User: Here are a DUF4256 domain-containing protein and a 94-residue minibinder.

Target: MIKKNKTSNKKELSPEEREELLRTLKTRFEKKMNYHKDLEWTKVQAKLEANIGKLWSLNEMEKTGGEPDVVGYDKITDEYIFL

Starting binder: STFEFMGKYGPMKLEKDGNKITVSYRDGDDDPEQSFTIIFEDDEDDPNYLKITVKTSEGKEEIRRRYEDPESINQAVKVTLKGKTFWLLLLLSP

Here is the predicted structure of the unmutated complex.
Amino acid sequence: MIKKNKTSNKKELSPEEREELLRTLKTRFEKKMNYHKDLEWTKVQAKLEANIGKLWSLNEMEKTGGEPDVVGYDKITDEYIFL
Amino acid sequence: STFEFMGKYGPMKLEKDGNKITVSYRDGDDDPEQSFTIIFEDDEDDPNYLKITVKTSEGKEEIRRRYEDPESINQAVKVTLKGKTFWLLLLLSP
Repeated sequence: MIKKNKTSNKKELSPEEREELLRTLKTRFEKKMNYHKDLEWTKVQAKLEANIGKLWSLNEMEKTGGEPDVVGYDKITDEYIFL
Repeated sequence: STFEFMGKYGPMKLEKDGNKITVSYRDGDDDPEQSFTIIFEDDEDDPNYLKITVKTSEGKEEIRRRYEDPESINQAVKVTLKGKTFWLLLLLSP
């Protein structure tokens, strides 16, 4: 008997949604450079692209009007902080 | 580590000390400074769970999330205080 594997229900953004979200976050980051002078967007973007599930969560924050932005990097825990 | 930034509702400050995050802000020019704290800990009773404690001037909430669900660990933590909503997200190593 052959069992048919089902596609995962993991939520992921379409390529178009991902590109739009990253563009929005980049624009927001660049408008607030006086708060981000110790951060590099290319490093933030690389980390986001390595964490696809986090992009889905950020998109949900954006859709609810949260306007998330990276606010810091903790070098001890190697974590970027969004609020 | 201490970070100052412009949030959705105005200037804010975030202090992160390992697993403890404290956020402060002012609702308006005449209002006192407000703050909330989020603490991430391993659950004492079950190693498969993470305990998240949210403390505000309005009370304390404990949230229990299962480690086996990476989306649960990666999801933002919602804080509501005096009609304002904040979402904290930590971008952990994959």

How does the binder sit?

Expert: Its eighth strand pairs with a target strand, binder Leu89 and Leu91 making backbone hydrogen bonds to target Phe82 and Tyr80. Binder Phe3, Phe5, Met12 and Leu14 cover the target's hydrophobic Val71, Ile81 and Leu83, while binder Lys16 forms salt bridges with target Asp74 and Glu79. All structures and outcomes here are computed, not measured.

User: What does Leu89Phe + Pro94His do to the binder?

Expert: Predicted affinity is about unchanged. The larger Phe89 keeps leucine's contacts and adds packing against target Met61 and Phe82, and His94 hydrogen-bonds to target Asp78. Binder Leu91 loses target Lys54, possibly offsetting this. The start remains the working design.

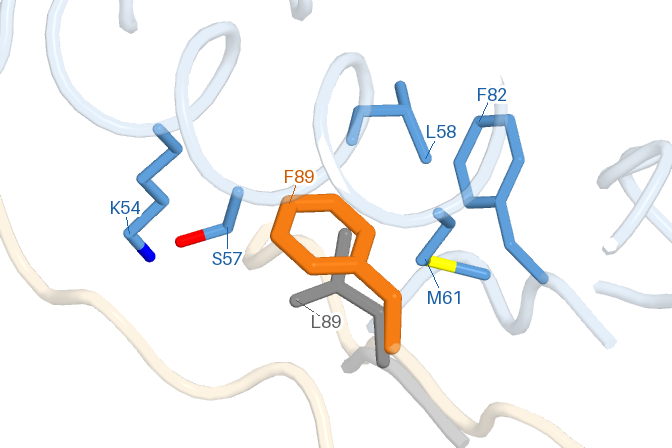
Leu89Phe near target Leu58, Met61 and Phe82, with the old side chain gray, the new orange and target residues blue. Throughout, dashed lines are the polar contacts of just the one model drawn; the description keeps to bonds found in a majority of the models.

User: And Ile73Leu?

Expert: The predicted effect is positive, and this mutant becomes the working design. Helical Ile73 has no lasting target contact, whereas the Leu73 backbone hydrogen-bonds to target Lys54. Binder Asn74 also reaches target Gly53 and Ser57, suggesting that the helix settles closer.

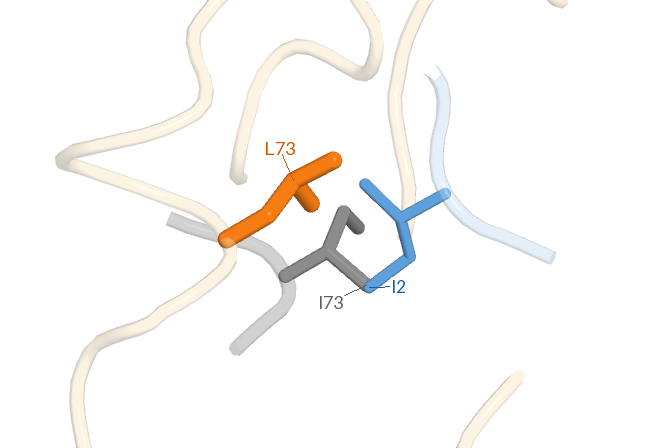
Ile73Leu, shown with target Ile2.

User: What about Lys16Tyr + Leu90Lys + Pro94Tyr?

Expert: Predicted affinity is much lower. Tyr16 hydrogen-bonds to target Asp74 but forfeits lysine's salt bridges. Lys90 trades packing against target Glu79 and Ile81 for a salt bridge to Glu79, and Tyr94 only grazes the target. Lost charge pairing and poorer coverage of Ile81 may both contribute.

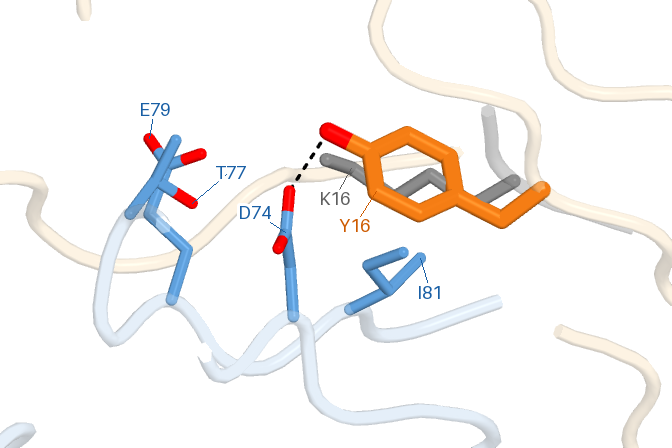
Lys16Tyr beside target Asp74, Glu79 and Ile81.

User: How does Leu73Ile + Leu91Tyr + Leu92Asn fare?

Expert: The modelled interface improves, and all three substitutions carry forward. Tyr91 occupies leucine's pocket, reaches target Leu58 and adds hydrogen bonds to the backbone of target Leu48, Asn51 and Leu55, as a hydroxyl-tipped ring can. Asn92 exchanges packing against target Glu79 for hydrogen bonds to target Asn51 and Lys54. These gains apparently outweigh the helix contacts lost as Ile73 returns.

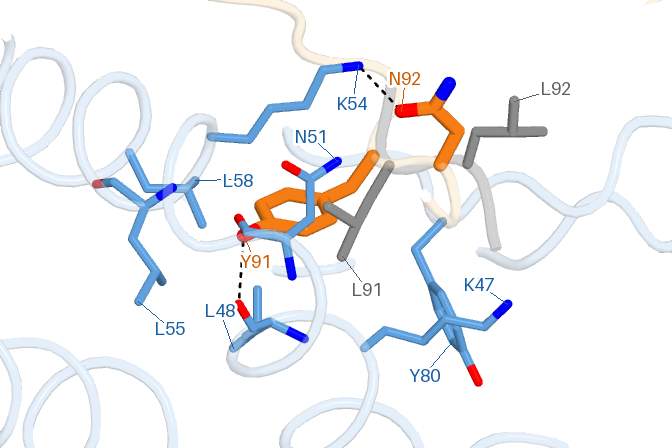
Leu91Tyr + Leu92Asn among target Leu48, Asn51, Lys54 and Leu55.

User: What happens with Phe3Glu + Lys8Ser?

Expert: Predicted affinity is higher, making this the working design. Glu3 gives up most of phenylalanine's packing around target Val71 and Ile81, and the hydrogen bond from loop position 8 moves from the backbone of target Gly65 to Gly66. Binder Asn74 regains target Gly53 and Lys54, but the contacts do not clearly explain the gain.

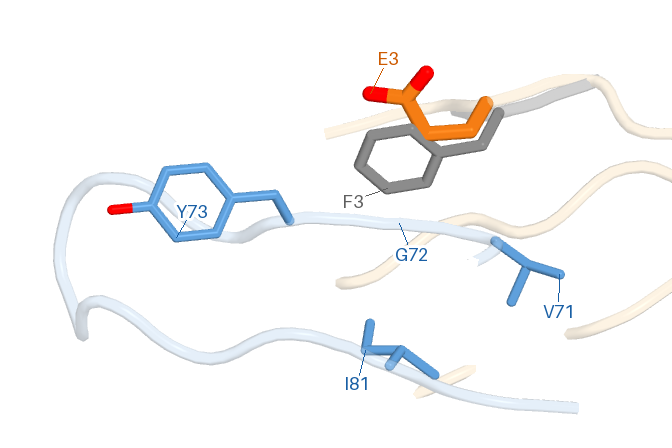
Phe3Glu beside target Val71, Gly72, Tyr73 and Ile81.

User: And Glu3Asp + Phe86Tyr?

Expert: The predicted effect is negative. The shorter Asp3 loses even glutamate's faint contact, while either ring at position 86 merely brushes target Leu83. Binder Phe5 lets go of target Val71 and Leu83, so the cost may lie in a loosened first strand.

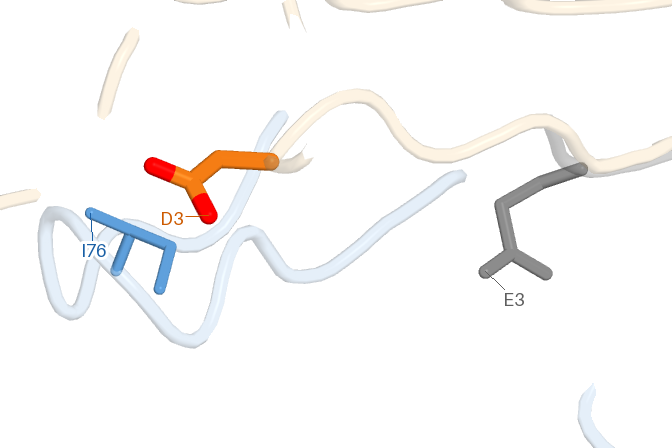
Glu3Asp with target Ile76, the old binder overlaid on the new pose.

User: What does Leu90Lys do alone?

Expert: It lowers predicted affinity. The backbone hydrogen bond to target Lys54 persists, and a salt bridge replaces packing against target Glu79. That charge pair may not repay the cost of stripping water from lysine and losing leucine's nonpolar surface.

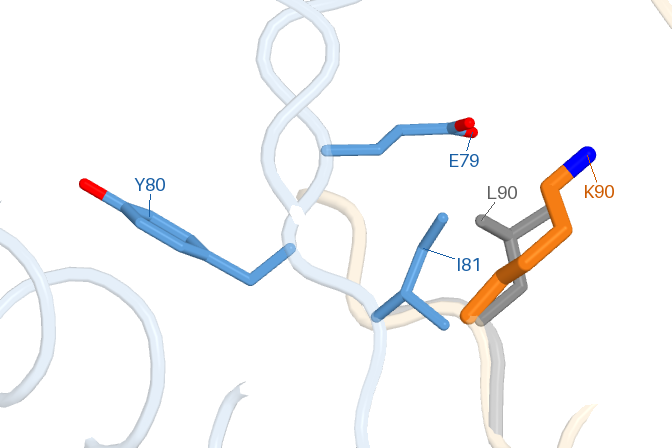
Leu90Lys next to target Glu79, Tyr80 and Ile81.

User: How about Phe5Tyr + Tyr67Asn?

Expert: The modelled interface deteriorates sharply. Phe5 rests against target Val71 and Leu83, whereas Tyr5 hydrogen-bonds to the Val71 backbone and lies against target Gly72. The hydroxyl may draw the ring off its hydrophobic seat. Position 67 has no stable target contact either way, though its substitution could affect the binder's fold.

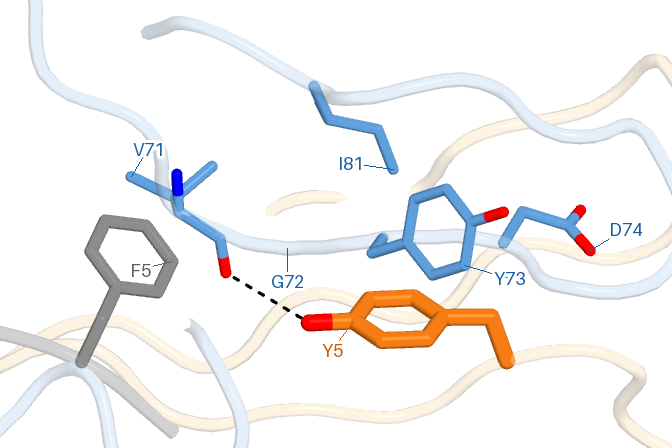
Phe5Tyr near target Val71 and Gly72, the old binder overlaid on the new pose.

User: And Ser8Lys + Asn92Asp?

Expert: This mutant has higher predicted affinity and becomes the working design. Lys8 recovers its hydrogen bond to the backbone of target Gly65. Asp92 keeps its backbone bond to target Asn51, adds a side-chain bond there and forms a salt bridge with target Lys54. Together these seem to outweigh repulsion from nearby target Glu79.

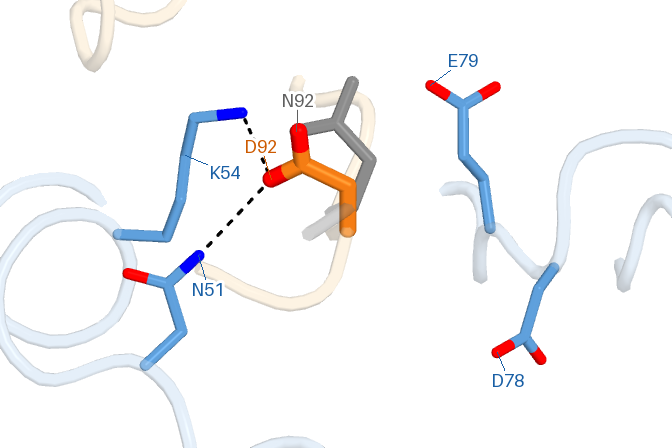
Asn92Asp among target Asn51, Lys54 and Glu79.

User: What comes of Lys16Phe + Tyr91Arg?

Expert: The predicted effect is strongly negative. No reliable binding arrangement emerges, so new contacts cannot be described. Phenylalanine cannot supply the salt bridges of Lys16, and arginine would bring a charge into the largely nonpolar pocket holding Tyr91. Either could be responsible.

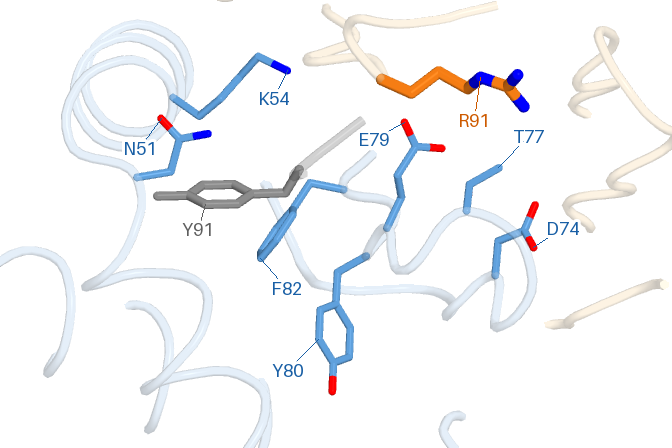
Tyr91Arg near target Asn51, Tyr80 and Phe82, the mutant overlaid on the earlier pose.

User: And Tyr91Leu by itself?

Expert: Predicted affinity is far lower. Leucine keeps the strand pairing with target Tyr80 but loses the hydrogen bonds to the backbone of target Leu48, Asn51 and Leu55, and no longer touches Leu55 or Leu58. This isolates tyrosine's value, which probably comes from both its reach and its hydroxyl.

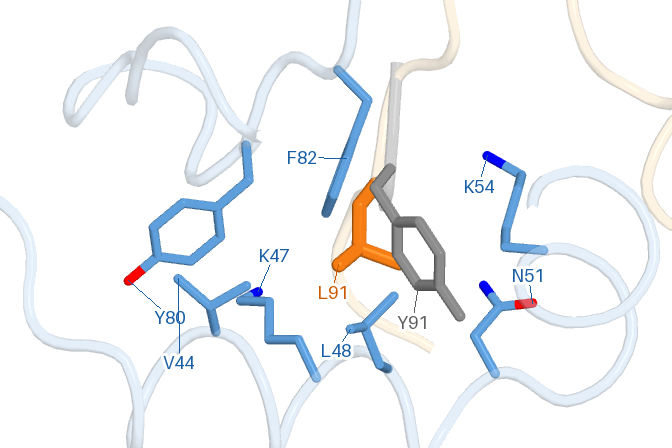
Tyr91Leu among target Leu48, Asn51, Tyr80 and Phe82.

User: How does Met6Trp + Lys8Tyr + Asn74Tyr compare?

Expert: The modelled interface deteriorates greatly. Trp6 keeps its backbone bond to target Lys32 but loses the packing there. Tyr8 leaves target Gly65 and Gly66 for Glu67, and Tyr74 retains target Lys54 while losing Gly53 and Ser57. Bulky rings may fit these sites poorly, though their individual effects cannot be separated.

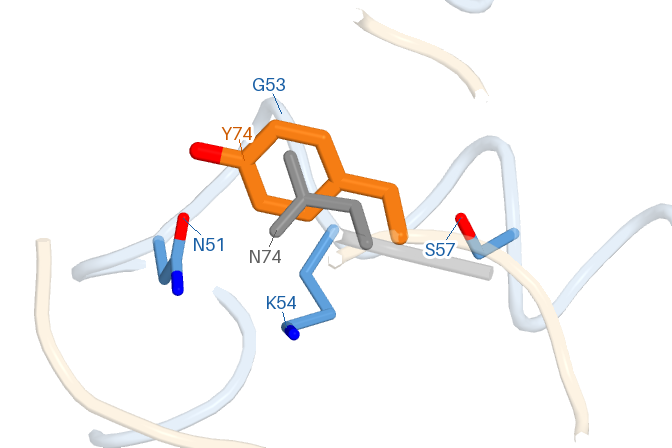
Asn74Tyr beside target Gly53, Lys54 and Ser57.

User: What about Glu3Leu + Lys16Gly + Tyr91Arg?

Expert: Predicted affinity drops steeply, and the binder cannot be placed with confidence. Glycine removes the side chain that pairs with target Asp74 and Glu79, and tends to destabilize strands. Both Arg91 mutants also lose Lys16, so arginine cannot be blamed alone, and the role of Leu3 is unknown.

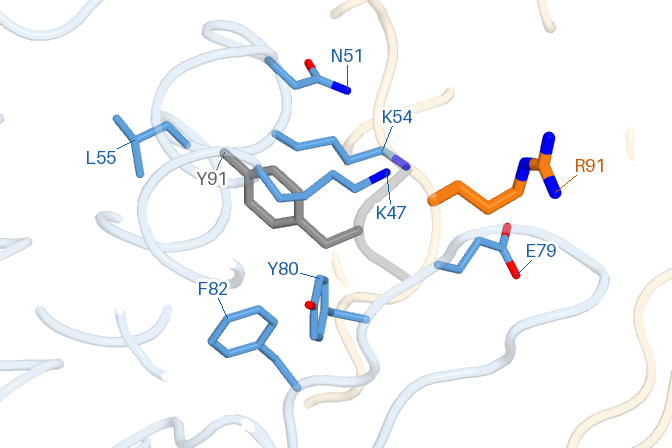
Tyr91Arg near target Lys47, Lys54 and Tyr80, the mutant superimposed on the earlier pose.

User: And Ala76Pro + Tyr91Leu + Asp92Asn?

Expert: The predicted effect is negative. Pro76 touches target Met61 as alanine does, but Leu91 again lacks tyrosine's side-chain hydrogen bonds, and Asn92 loses the links to target Asn51 and Lys54. The contacts do not explain why this costs less than Tyr91Leu alone.

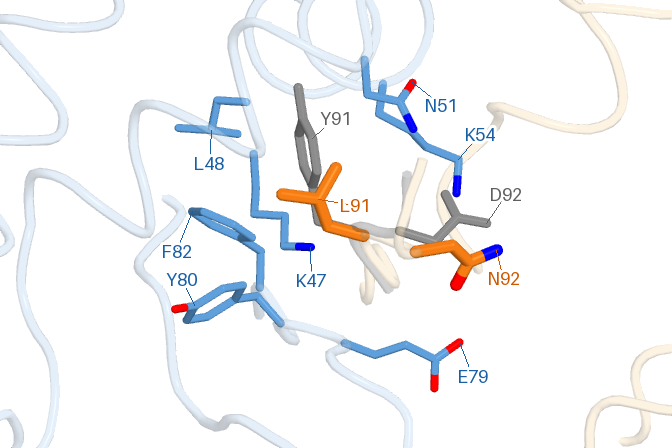
Tyr91Leu + Asp92Asn near target Asn51, Lys54, Glu79 and Tyr80.

User: What does Leu88Ile + Leu89Lys do?

Expert: It makes predicted affinity much lower. Ile88 preserves the contact with target Leu83. Lys89 keeps the strand pairing and target Leu58, but loses target Lys54, Ser57 and Met61. A positive charge probably sits badly on this partly hydrophobic surface beside a target lysine.

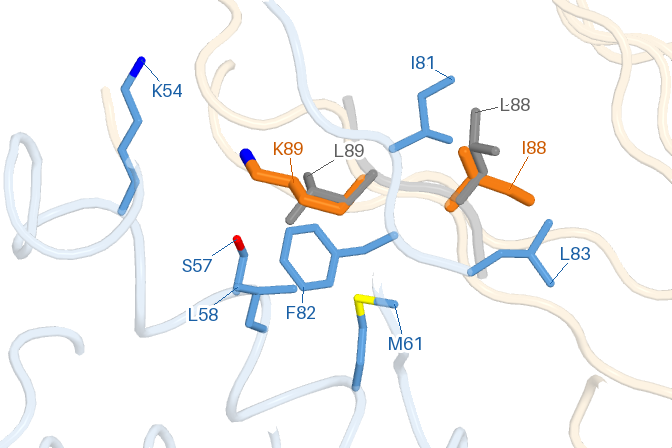
Leu88Ile + Leu89Lys facing target Lys54, Leu58, Met61 and Leu83.

User: How about Phe36Ile + Ala76Val + Leu88His?

Expert: The modelled interface deteriorates markedly. Val76 and His88 still meet target Met61 and Leu83, respectively, but Ile36 loses phenylalanine's glancing contact with Leu83, and binder Met12 leaves it too. A polar histidine and a smaller residue 36 may disturb the hydrophobic cluster there.

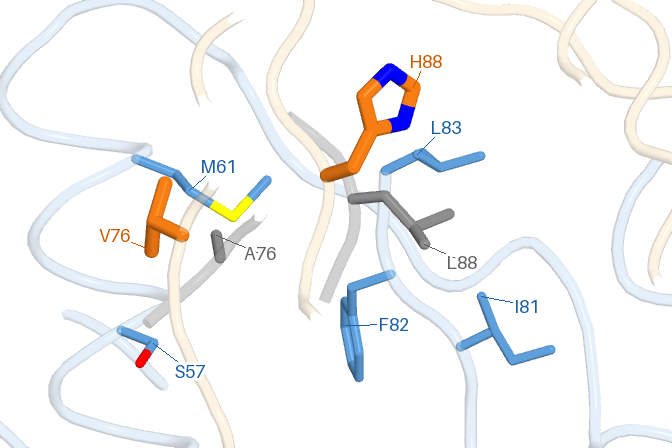
Ala76Val + Leu88His near target Met61 and Leu83.

User: And Glu3Met + Lys8Tyr?

Expert: Predicted affinity is lower. Met3 exchanges target Val71 for Ile81, while Tyr8 again lies against target Glu67 and gives up the hydrogen bond to Gly65. That bond may matter, since lysine and serine both engage this loop's backbone.

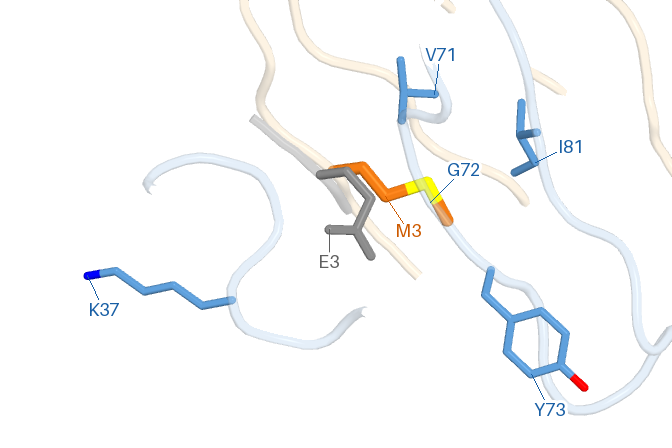
Glu3Met beside target Val71, Gly72 and Ile81.

User: What happens with Glu3Lys?

Expert: The predicted effect is negative. Lys3 keeps target Val71 and gains a salt bridge to target Asp38 and a hydrogen bond to the Tyr35 backbone. However, binder Glu71 loses target Lys11, and binder Asn74 loses target Gly53 and Lys54. The new attraction may shift the binder at its helix's expense.

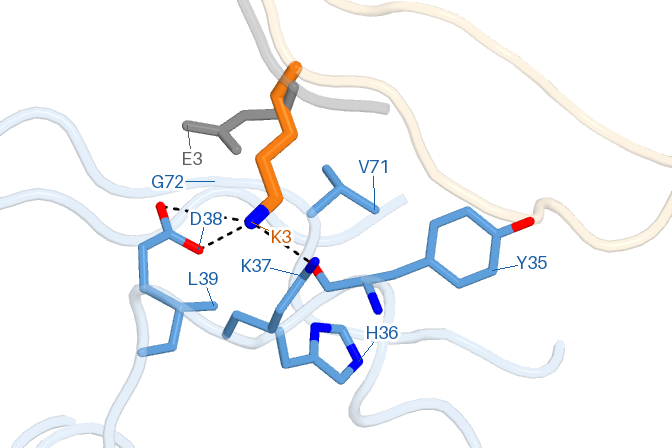
Glu3Lys near target Tyr35, Asp38 and Val71.

User: Which design ranks highest overall?

Expert: The working design reached with Ser8Lys + Asn92Asp, which differs from the start by Phe3Glu + Leu91Tyr + Leu92Asp. Its predicted affinity is far higher than the start's, and its interface is confidently modelled.

Final binder: STEEFMGKYGPMKLEKDGNKITVSYRDGDDDPEQSFTIIFEDDEDDPNYLKITVKTSEGKEEIRRRYEDPESINQAVKVTLKGKTFWLLLYDSP

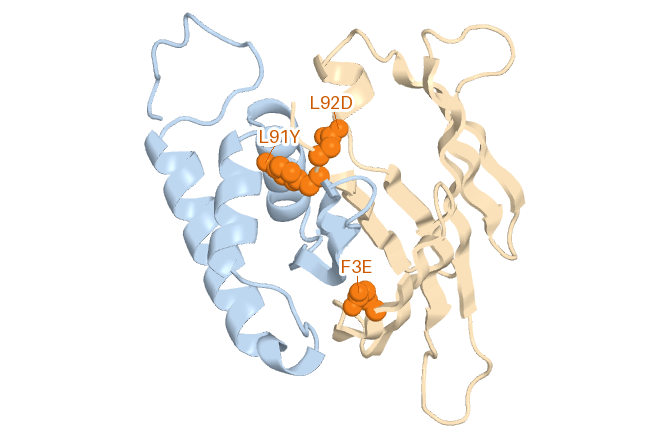
The final complex, with the target pale blue, the binder pale orange and side chains differing from the start as orange spheres.

User: What does this target want from a binder?

Expert: The predictions favor a strand paired with target Tyr80 and Phe82, carrying leucines at 89 and 90 and, most clearly, tyrosine at 91 to fill the pocket and hydrogen-bond to its backbone. On evidence from combined substitutions, they also favor binder Asp92 beside target Lys54, binder Lys16 between target Asp74 and Glu79, a hydrogen-bond donor at 8 that reaches the target's glycine loop, and nonpolar binder Phe5 and Leu88 around target Leu83. Glutamate is the preferred residue at binder position 3, for unclear reasons.

They disfavor lysine at binder positions 3 and 90, and mutants that put positive charge at 89 or 91, remove Lys16, or crowd 6, 8 and 74 with aromatic rings. An added salt bridge does not ensure higher predicted affinity when existing packing is lost with it.